# Editing a nanobody against a winged helix-turn-helix protein

The target was a winged helix-turn-helix domain-containing protein from Halobacteriales, possibly just one domain of it: MDRQSAHWMKREDERILEFLEEEGLSTASLISREVFESVSMGHVRERLHMLAGAELVGSLTTDRTHWELTQAGQRYLDGDLDAENQPRPRLGRVLRND

The binder was a nanobody, and it started as: QVQLQESGGGLVQAGGSLRLSCAASGQTRDIYFMGWFRQAPGKEREFVALIILSSGRTYYADSVQGRFTISRDNAETTVYLQMNSLKPEDTAVYYCAARLSKVVNPGGGSFYWGQGTQVTVSS

Modelled complex:
Amino acid sequence: MDRQSAHWMKREDERILEFLEEEGLSTASLISREVFESVSMGHVRERLHMLAGAELVGSLTTDRTHWELTQAGQRYLDGDLDAENQPRPRLGRVLRND
Amino acid sequence: QVQLQESGGGLVQAGGSLRLSCAASGQTRDIYFMGWFRQAPGKEREFVALIILSSGRTYYADSVQGRFTISRDNAETTVYLQMNSLKPEDTAVYYCAARLSKVVNPGGGSFYWGQGTQVTVSS
Repeated sequence: MDRQSAHWMKREDERILEFLEEEGLSTASLISREVFESVSMGHVRERLHMLAGAELVGSLTTDRTHWELTQAGQRYLDGDLDAENQPRPRLGRVLRND
Repeated sequence: QVQLQESGGGLVQAGGSLRLSCAASGQTRDIYFMGWFRQAPGKEREFVALIILSSGRTYYADSVQGRFTISRDNAETTVYLQMNSLKPEDTAVYYCAARLSKVVNPGGGSFYWGQGTQVTVSS
């Protein structure tokens, strides 16, 4: 059993984390174009905010447009961290228009 | 360890241009990205531009997109920030930054910082 996901995580989340592991820094626009065929930039942004709420990613910028993997995110990908034990992201706080 | 030396700041009229330089020394092979942040009086330090040294990929803050260009010297570990069409709101101390790791600690990433160079844009 390699990775231990949390109940709130979606399939896209691991693909986003894996891309950040490879690229180191990225934007929702680049992730949407490079990782997915049909997942919108808005949906990717929503997932990034959820992942940030669990401290699996962090924003380099105060406007939250440039994202990077945290050490907790790296440990999740390595199977060394149970995402259910991270801070719980607030499902109702994801910004729909972003 | 990495040391960063900035140069190129100064006073320029609005609409003008400046080119900042940052030379890295020390363990420069371990640098993941280099870039520029800026801080105006009373404000938090904000991202301006960065370049990932392995891929050459660049990222810009929205406020400078299309006006600023980050680049690197192929022969040296030196990055440049070409700042065109400068505005008074670009006035700030500009800091060169380097990061050795793709991954940040939960409390935030560690940067190596230069001492900063003042850019002042007069109207």

Let's look at the site, numbering each chain sequentially rather than by an antibody scheme. On the target, a glutamate-rich helix end, E21 to E23, led into the G24–T27 loop. Nearby lay L60, H66 and a strand carrying E68 and L69, followed by T70, Q71 and Q74. The binder's CDR1 and CDR2 met the helix end and loop, its framework F47 reached L60, and its CDR3 stretched from E21 across to Q74.

Every structure and outcome here was computed, and none was confirmed by experiment.

## R99K

We begin in CDR3, where the binder's R99 formed a salt bridge with the target's E68. The first mutant put lysine there. Predicted binding was reduced, and the model could no longer place the binder with confidence. Positive charge alone apparently wasn't enough: arginine's longer reach and broad, hydrogen-bonding tip may have been needed.

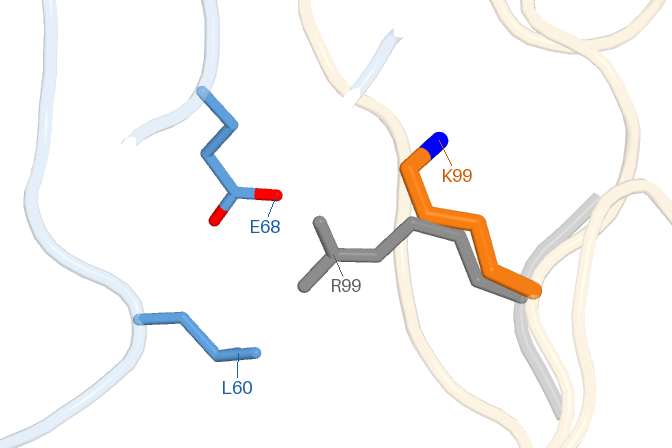
R99K laid onto the earlier pose near L60 and E68, with the old side chain gray, the new one orange and target residues blue. In every panel, a dashed line is a polar contact in that particular model; the text counts only contacts that most of the models share.

## V104I

The binder's V104 rested against the target's E68 and T70 and made backbone-to-backbone hydrogen bonds with L69 and Q71. With isoleucine in its place, predicted binding was essentially unchanged. I104 kept those contacts and also reached the target's G58, while the binder's Y59 lost touch with S26. Isoleucine branches at the same carbon as valine, which probably preserved the backbone pairing. The starting design stayed on top.

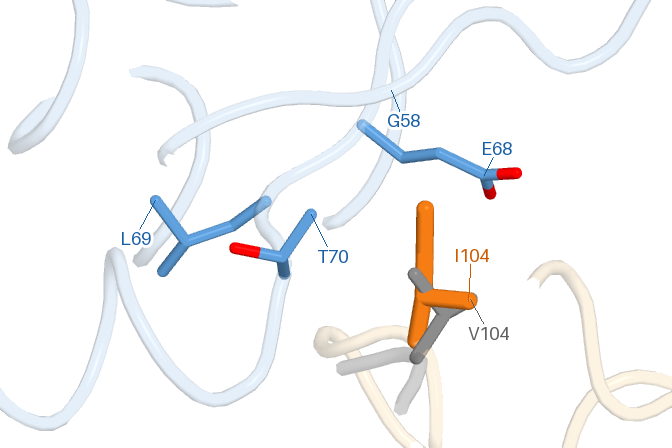
V104I beside the target's G58, E68, L69 and T70.

## K102S

Next, serine replaced the binder's K102, which hydrogen-bonded to the backbone of the target's E21 and E22 and lay against G24. The modelled interaction got weaker, with no dependable pose. Helix ends like this expose carbonyl oxygens that suit a lysine, and serine was probably too short to reach them.

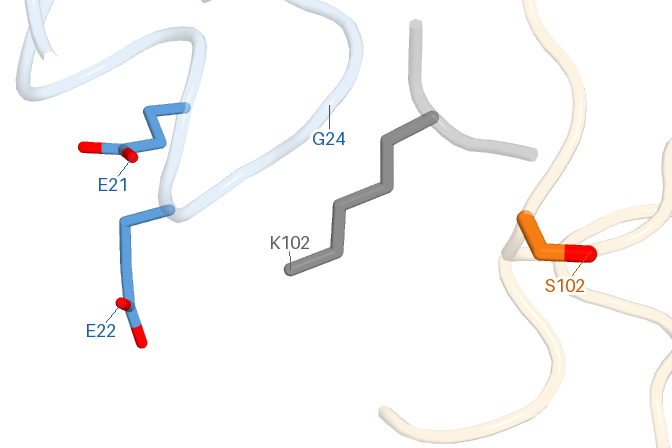
K102S overlaid on the earlier pose, with the target's E21, E22 and G24.

## R57K, R99F and V104Y

The binder's R57 made a salt bridge with the target's E23 and leaned on L30. This mutant changed it together with R99, the partner of E68, and the strand-pairing V104. It was inferior by the score, and its placement was uncertain. Losing the charge opposite E68 was a plausible cause, but the three edits couldn't be separated.

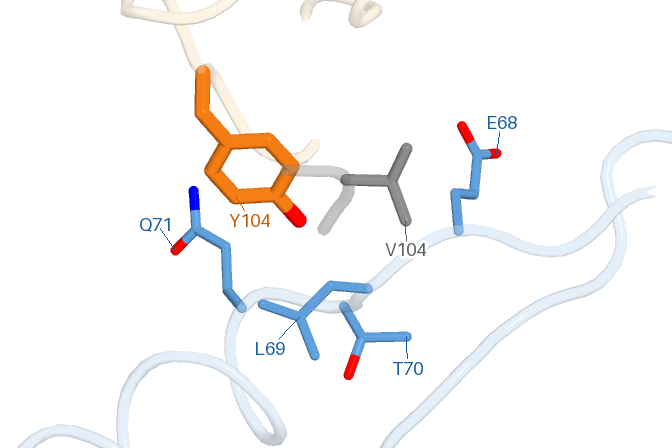
V104Y laid onto the earlier pose, by the target's E68, L69, T70 and Q71.

## V103L and V104E

Here both CDR3 valines changed: V103, which sat against the target's T70, Q71 and Q74, and V104, against E68 and T70. The pair was predicted to diminish binding, and no reliable complex emerged. A glutamate beside the target's E68 may have been repelled, and leucine may have been the wrong shape.

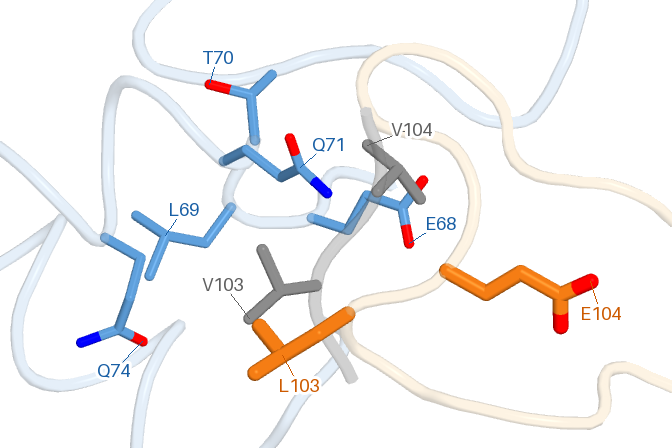
V103L and V104E with the target's E68 to Q71 and Q74.

## V103N

Now the binder's V103 changed alone, bringing an amide to the target's T70, Q71 and Q74. Predicted binding fell, and the pose became uncertain. Those neighbours are polar, but they have carbon-rich portions too, and these seemed to prefer a compact, nonpolar partner.

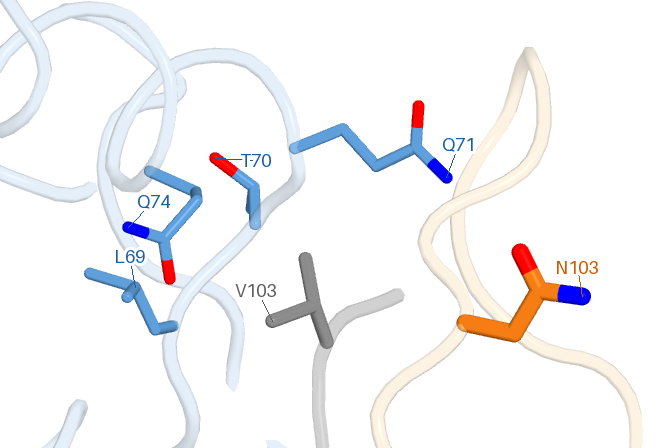
V103N superimposed on the earlier pose, near the target's L69, T70, Q71 and Q74.

## R57N and V103A

This mutant shortened two binder side chains, R57 at the target's E23 and L30, and V103 at T70, Q71 and Q74. The modelled interaction weakened, leaving no trustworthy arrangement of the chains. Asparagine couldn't form the salt bridge and alanine offered less surface, so either could have been responsible.

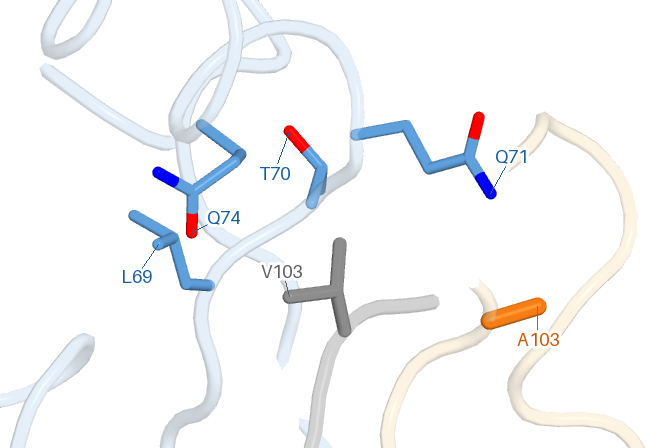
V103A laid onto the earlier pose, with the target's L69, T70, Q71 and Q74.

## L53R, N105D and F111Y

Of these binder residues, L53 had no lasting contact, N105 grazed the target's Q71, and F111 lay against L60. The three edits left predicted binding about where it was, so the starting design remained the reference.

Y111 kept L60 and hydrogen-bonded to E68, while R53 and D105 held no regular contact. The pose shifted: the binder's E44 met the target's T62, Y59 bonded to E23, and R99 bonded to the G24 backbone. Meanwhile, the binder's F47, R57 and Y59 lost T61, L30 and T27, respectively. Gains and losses may simply have cancelled.

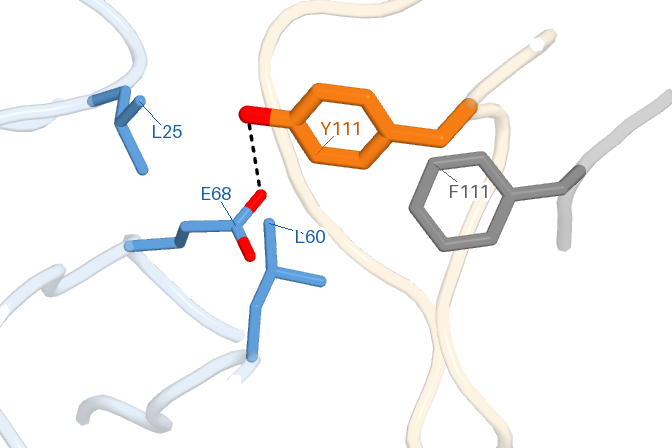
F111Y with the target's L25, L60 and E68.

## Y32G and Y59L

Consider two binder tyrosines. Y32 hydrogen-bonded to the backbone of the target's E23 and G24, while Y59 bonded to the L25 backbone and covered L25, S26, T27 and H66. Replacing both reduced predicted binding and left the docking unresolved. Leucine lacks the broad ring and hydroxyl that Y59 used, a possible explanation, though Y32G could have contributed.

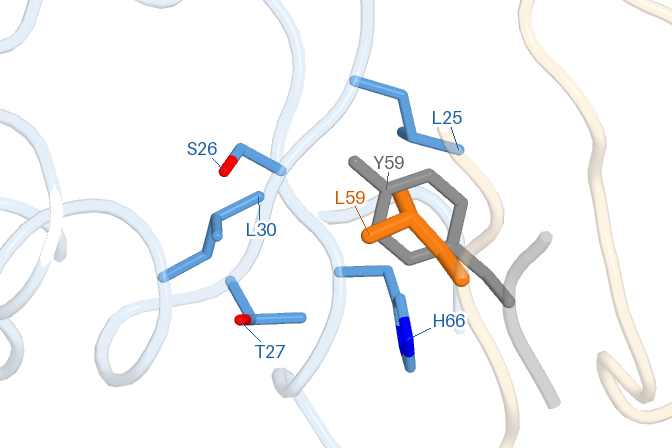
Y59L near the target's L25, S26, T27, L30 and H66.

## Y32V and R99Y

The binder's Y32, at the target's E23 and G24, now became valine, and R99, paired with E68, became tyrosine. By the score this mutant was inferior, and it had no convincing pose. Neither edit was isolated, but every replacement of R99 had now gone the same way.

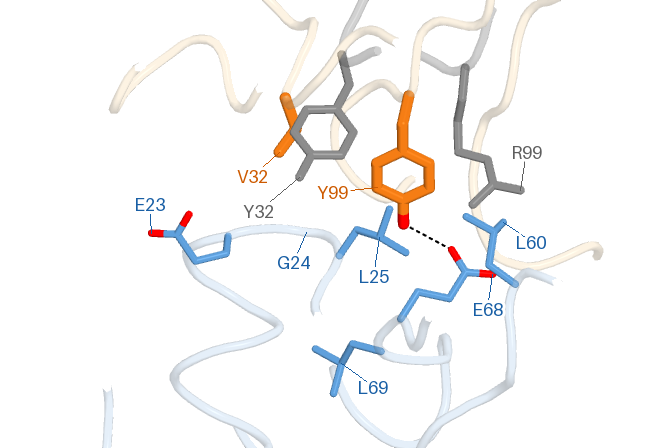
R99Y and Y32V with the target's E23, G24, L25, L60, E68 and L69.

## Y59K and V104F

The binder's Y59 covered the target's L25–T27 loop and H66, and V104 lay along E68 and T70. Lysine and phenylalanine in these places were predicted to diminish binding, and the model didn't settle on a pose. Perhaps a flexible lysine couldn't stand in for the flat ring, or phenylalanine crowded the paired backbones.

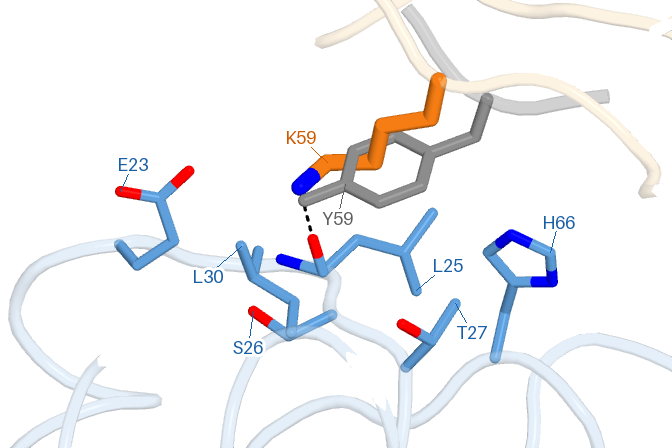
Y59K by the target's E23, L25, S26, T27, L30 and H66.

## Y32Q and P106L

This mutant changed the binder's Y32, bonded to the target's E23 and G24 backbone, and P106, which only brushed the target's E55. Predicted binding improved, and this became the best design so far.

Q32 made no persistent contact, but the binder's neighbouring F33 now rested on G24, and L106 lay against E55 and T70. Leucine probably added useful nonpolar surface, and removing the tyrosine may have let F33 settle. The credit couldn't yet be divided.

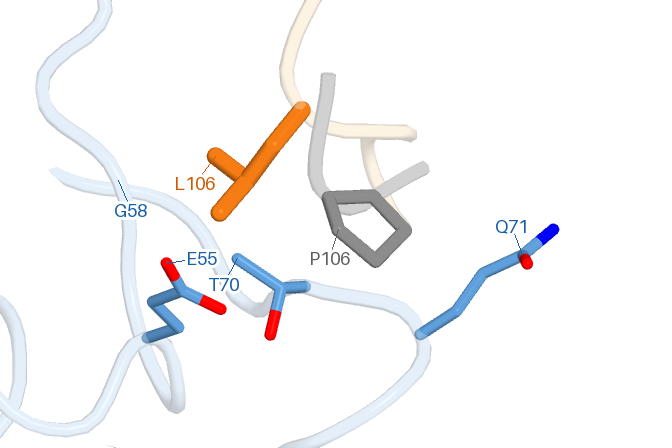
P106L with the target's E55, G58, T70 and Q71.

## R57D and F111L

In that new background, the binder's R57 still formed its salt bridge with the target's E23, and F111 had been covering L60. Editing both made the modelled interaction weaker and the pose unreliable. Aspartate would face a like charge at E23, a likely penalty, although the smaller leucine at 111 may also have mattered.

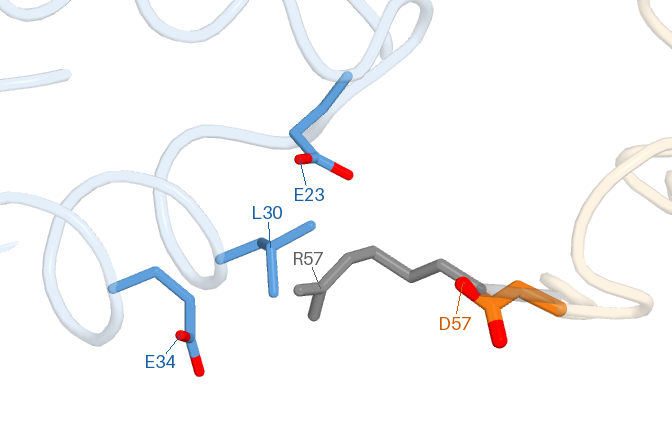
R57D near the target's E23, L30 and E34.

## I52N

The binder's I52, in CDR2, made only glancing contact with the target's E23 and L25. Asparagine here was predicted to boost binding, and the edit was carried forward. N52 hydrogen-bonded to the E23 backbone, and the binder's R99 gained a bond to the G24 backbone. This edit stood alone, and it suggested that the exposed backbone here was better served by a small polar group than by a loosely fitting hydrocarbon.

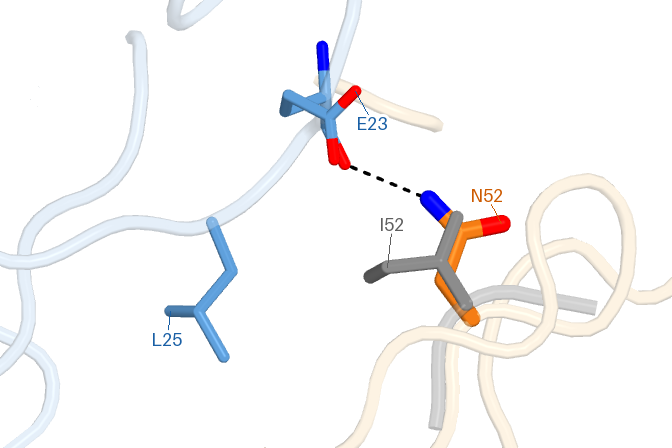
I52N beside the target's E23 and L25.

## F33Y and S55F

The binder's F33 rested on the target's G24 and L25, while S55 just reached E23. With tyrosine and phenylalanine substituted, predicted binding was reduced.

Y33 kept its packing and added hydrogen bonds to the E23 and L25 backbone, and F55 skimmed E22. But the binder's R99 lost its bond to G24, and its Y60 lost a backbone hydrogen bond with H66. The new bonds may have come at the expense of established ones, though either edit could have been the cause.

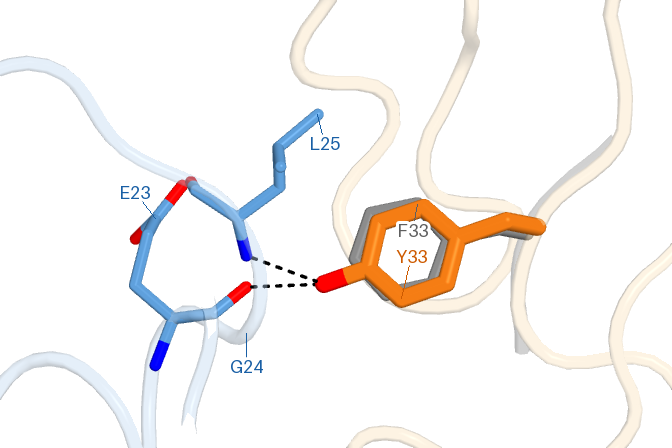
F33Y with the target's E23, G24 and L25.

## L50I, S55N and G109N

Back on the I52N design, the binder's L50 pressed against the target's L25, S55 lightly touched E23, and G109 had no regular partner. The triple mutant was superior by the score and became the best design so far.

N55 hydrogen-bonded to E23, I50 only grazed L25, and N109 stayed clear of the target. Another donor for the glutamate was the most visible explanation, but no mutant tested it alone.

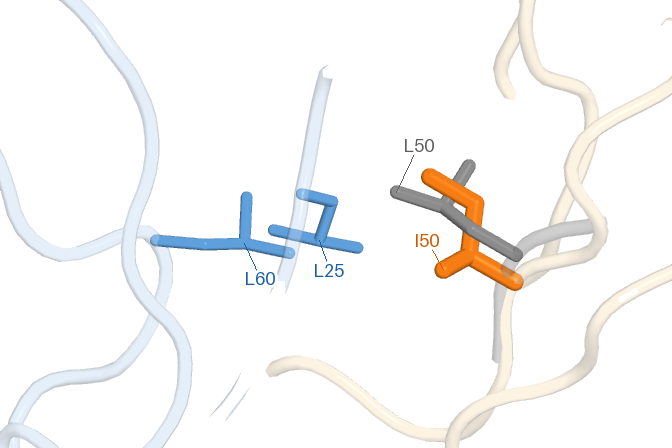
L50I near the target's L25 and L60.

## V103I and S110N

At this point the binder's V103 sat against the target's L69, Q71 and Q74, and S110 made no consistent contact. With both edited, the modelled interaction got stronger, and both edits were kept.

I103 lay against T70, Q71 and Q74, while N110 found no stable partner. Isoleucine adds a carbon while keeping valine's branching near the backbone, which leucine, asparagine and alanine all lack. That may have suited this spot, though an indirect effect of S110N remained possible.

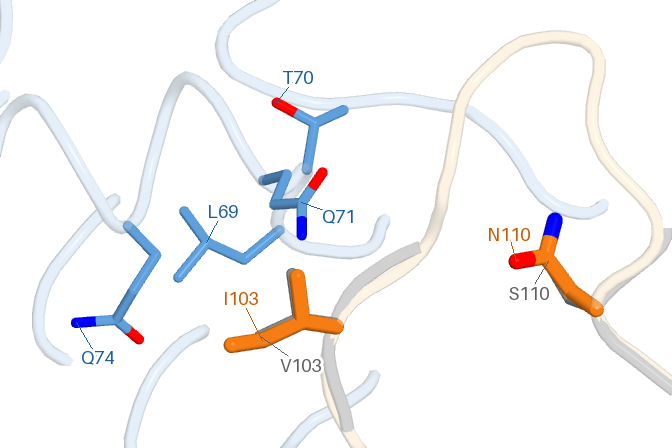
V103I and S110N, with the target's L69, T70, Q71 and Q74.

## Q32Y

The binder's Q32 had no sustained contact with the target, and this edit restored the original tyrosine. Predicted binding dropped sharply.

Y32 merely brushed the target's E22, E23 and G24, without its former hydrogen bonds. The binder's K102 gained a bond to the E21 backbone, but Y59 lost S26 and T27, and R99 lost its bond to G24. In this background, the ring seemed to disturb how its neighbours sat on the loop.

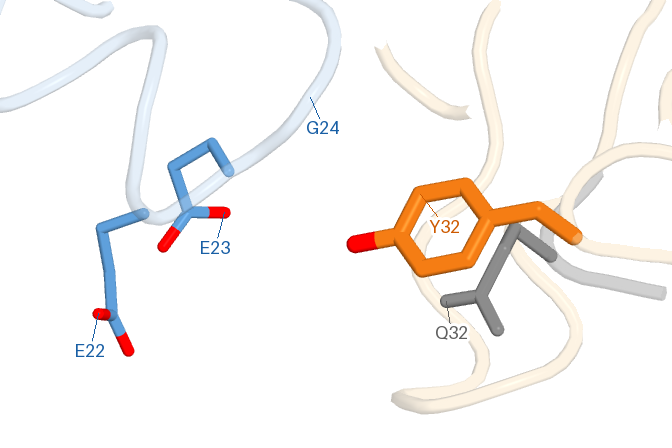
Q32Y beside the target's E22, E23 and G24.

## Q32Y and G107Y

This mutant paired the same edit with a tyrosine at the binder's G107; neither old residue had a steady partner on the target. It was far inferior by the score to the best design so far.

Y32 grazed the target's E22 and E23, and Y107 made no lasting contact. Again the binder's K102 gained its E21 bond, while Y59 lost T27 and R99 lost G24. Q32Y alone had produced a large drop, so it probably explained this one.

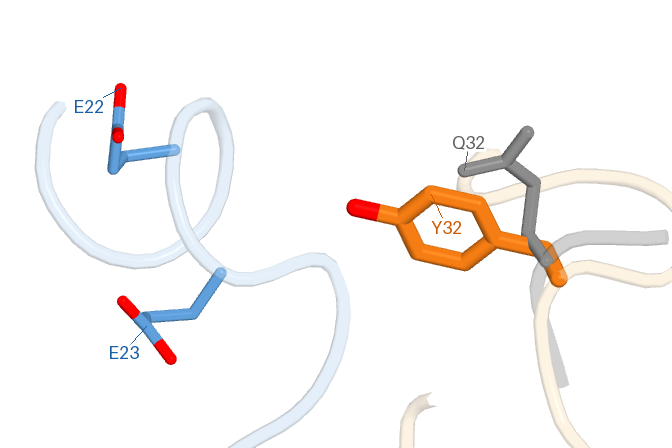
Q32Y with the target's E22 and E23.

## What this target wants

The best design overall carried Y32Q, L50I, I52N, S55N, V103I, P106L, G109N and S110N: QVQLQESGGGLVQAGGSLRLSCAASGQTRDIQFMGWFRQAPGKEREFVAIINLSNGRTYYADSVQGRFTISRDNAETTVYLQMNSLKPEDTAVYYCAARLSKIVNLGGNNFYWGQGTQVTVSS

Its predicted binding was greatly improved over the start, and its interface was modelled with confidence.

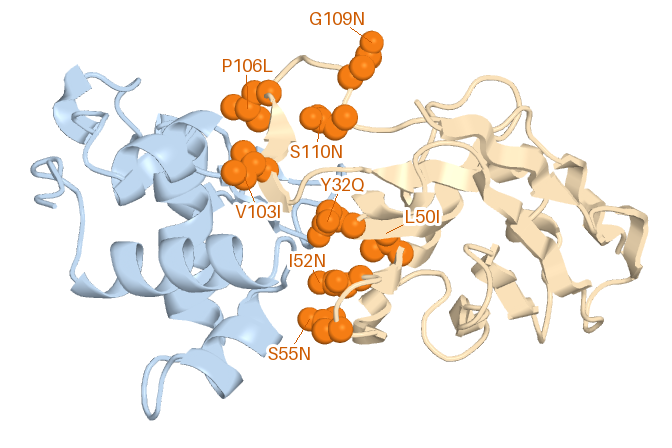
The final complex, with the target pale blue, the binder pale orange and side chains that differ from the start as orange spheres.

Around the target's E22, E23 and G24, the predictions favored positive charges and hydrogen-bond donors: the binder's N52, N55, R57 and K102. They also favored arginine at 99, spanning the target's E68 and G24 backbone, where even lysine fell short.

Along the target's E68 to Q74, the predictions favored branched, nonpolar binder residues: isoleucine at 103, valine or isoleucine at the backbone-pairing 104, and leucine at 106. Binder aromatics carried much of the rest, with F33 and Y59 on the target's G24–T27 loop, and F37, F47 and F111 on L60. The binder's D62 stayed near the target's D63, a like-charge pairing that went untested.

The clearest things to avoid were shortening K102, putting asparagine at 103, replacing R99, and returning tyrosine to 32 in the refined binder. Acidic residues at 57 or 104, aromatics at 104 and the loss of Y59 also looked unfavorable, though only in combined edits. Throughout, the predictions favored a new contact only when it fitted alongside those already in place.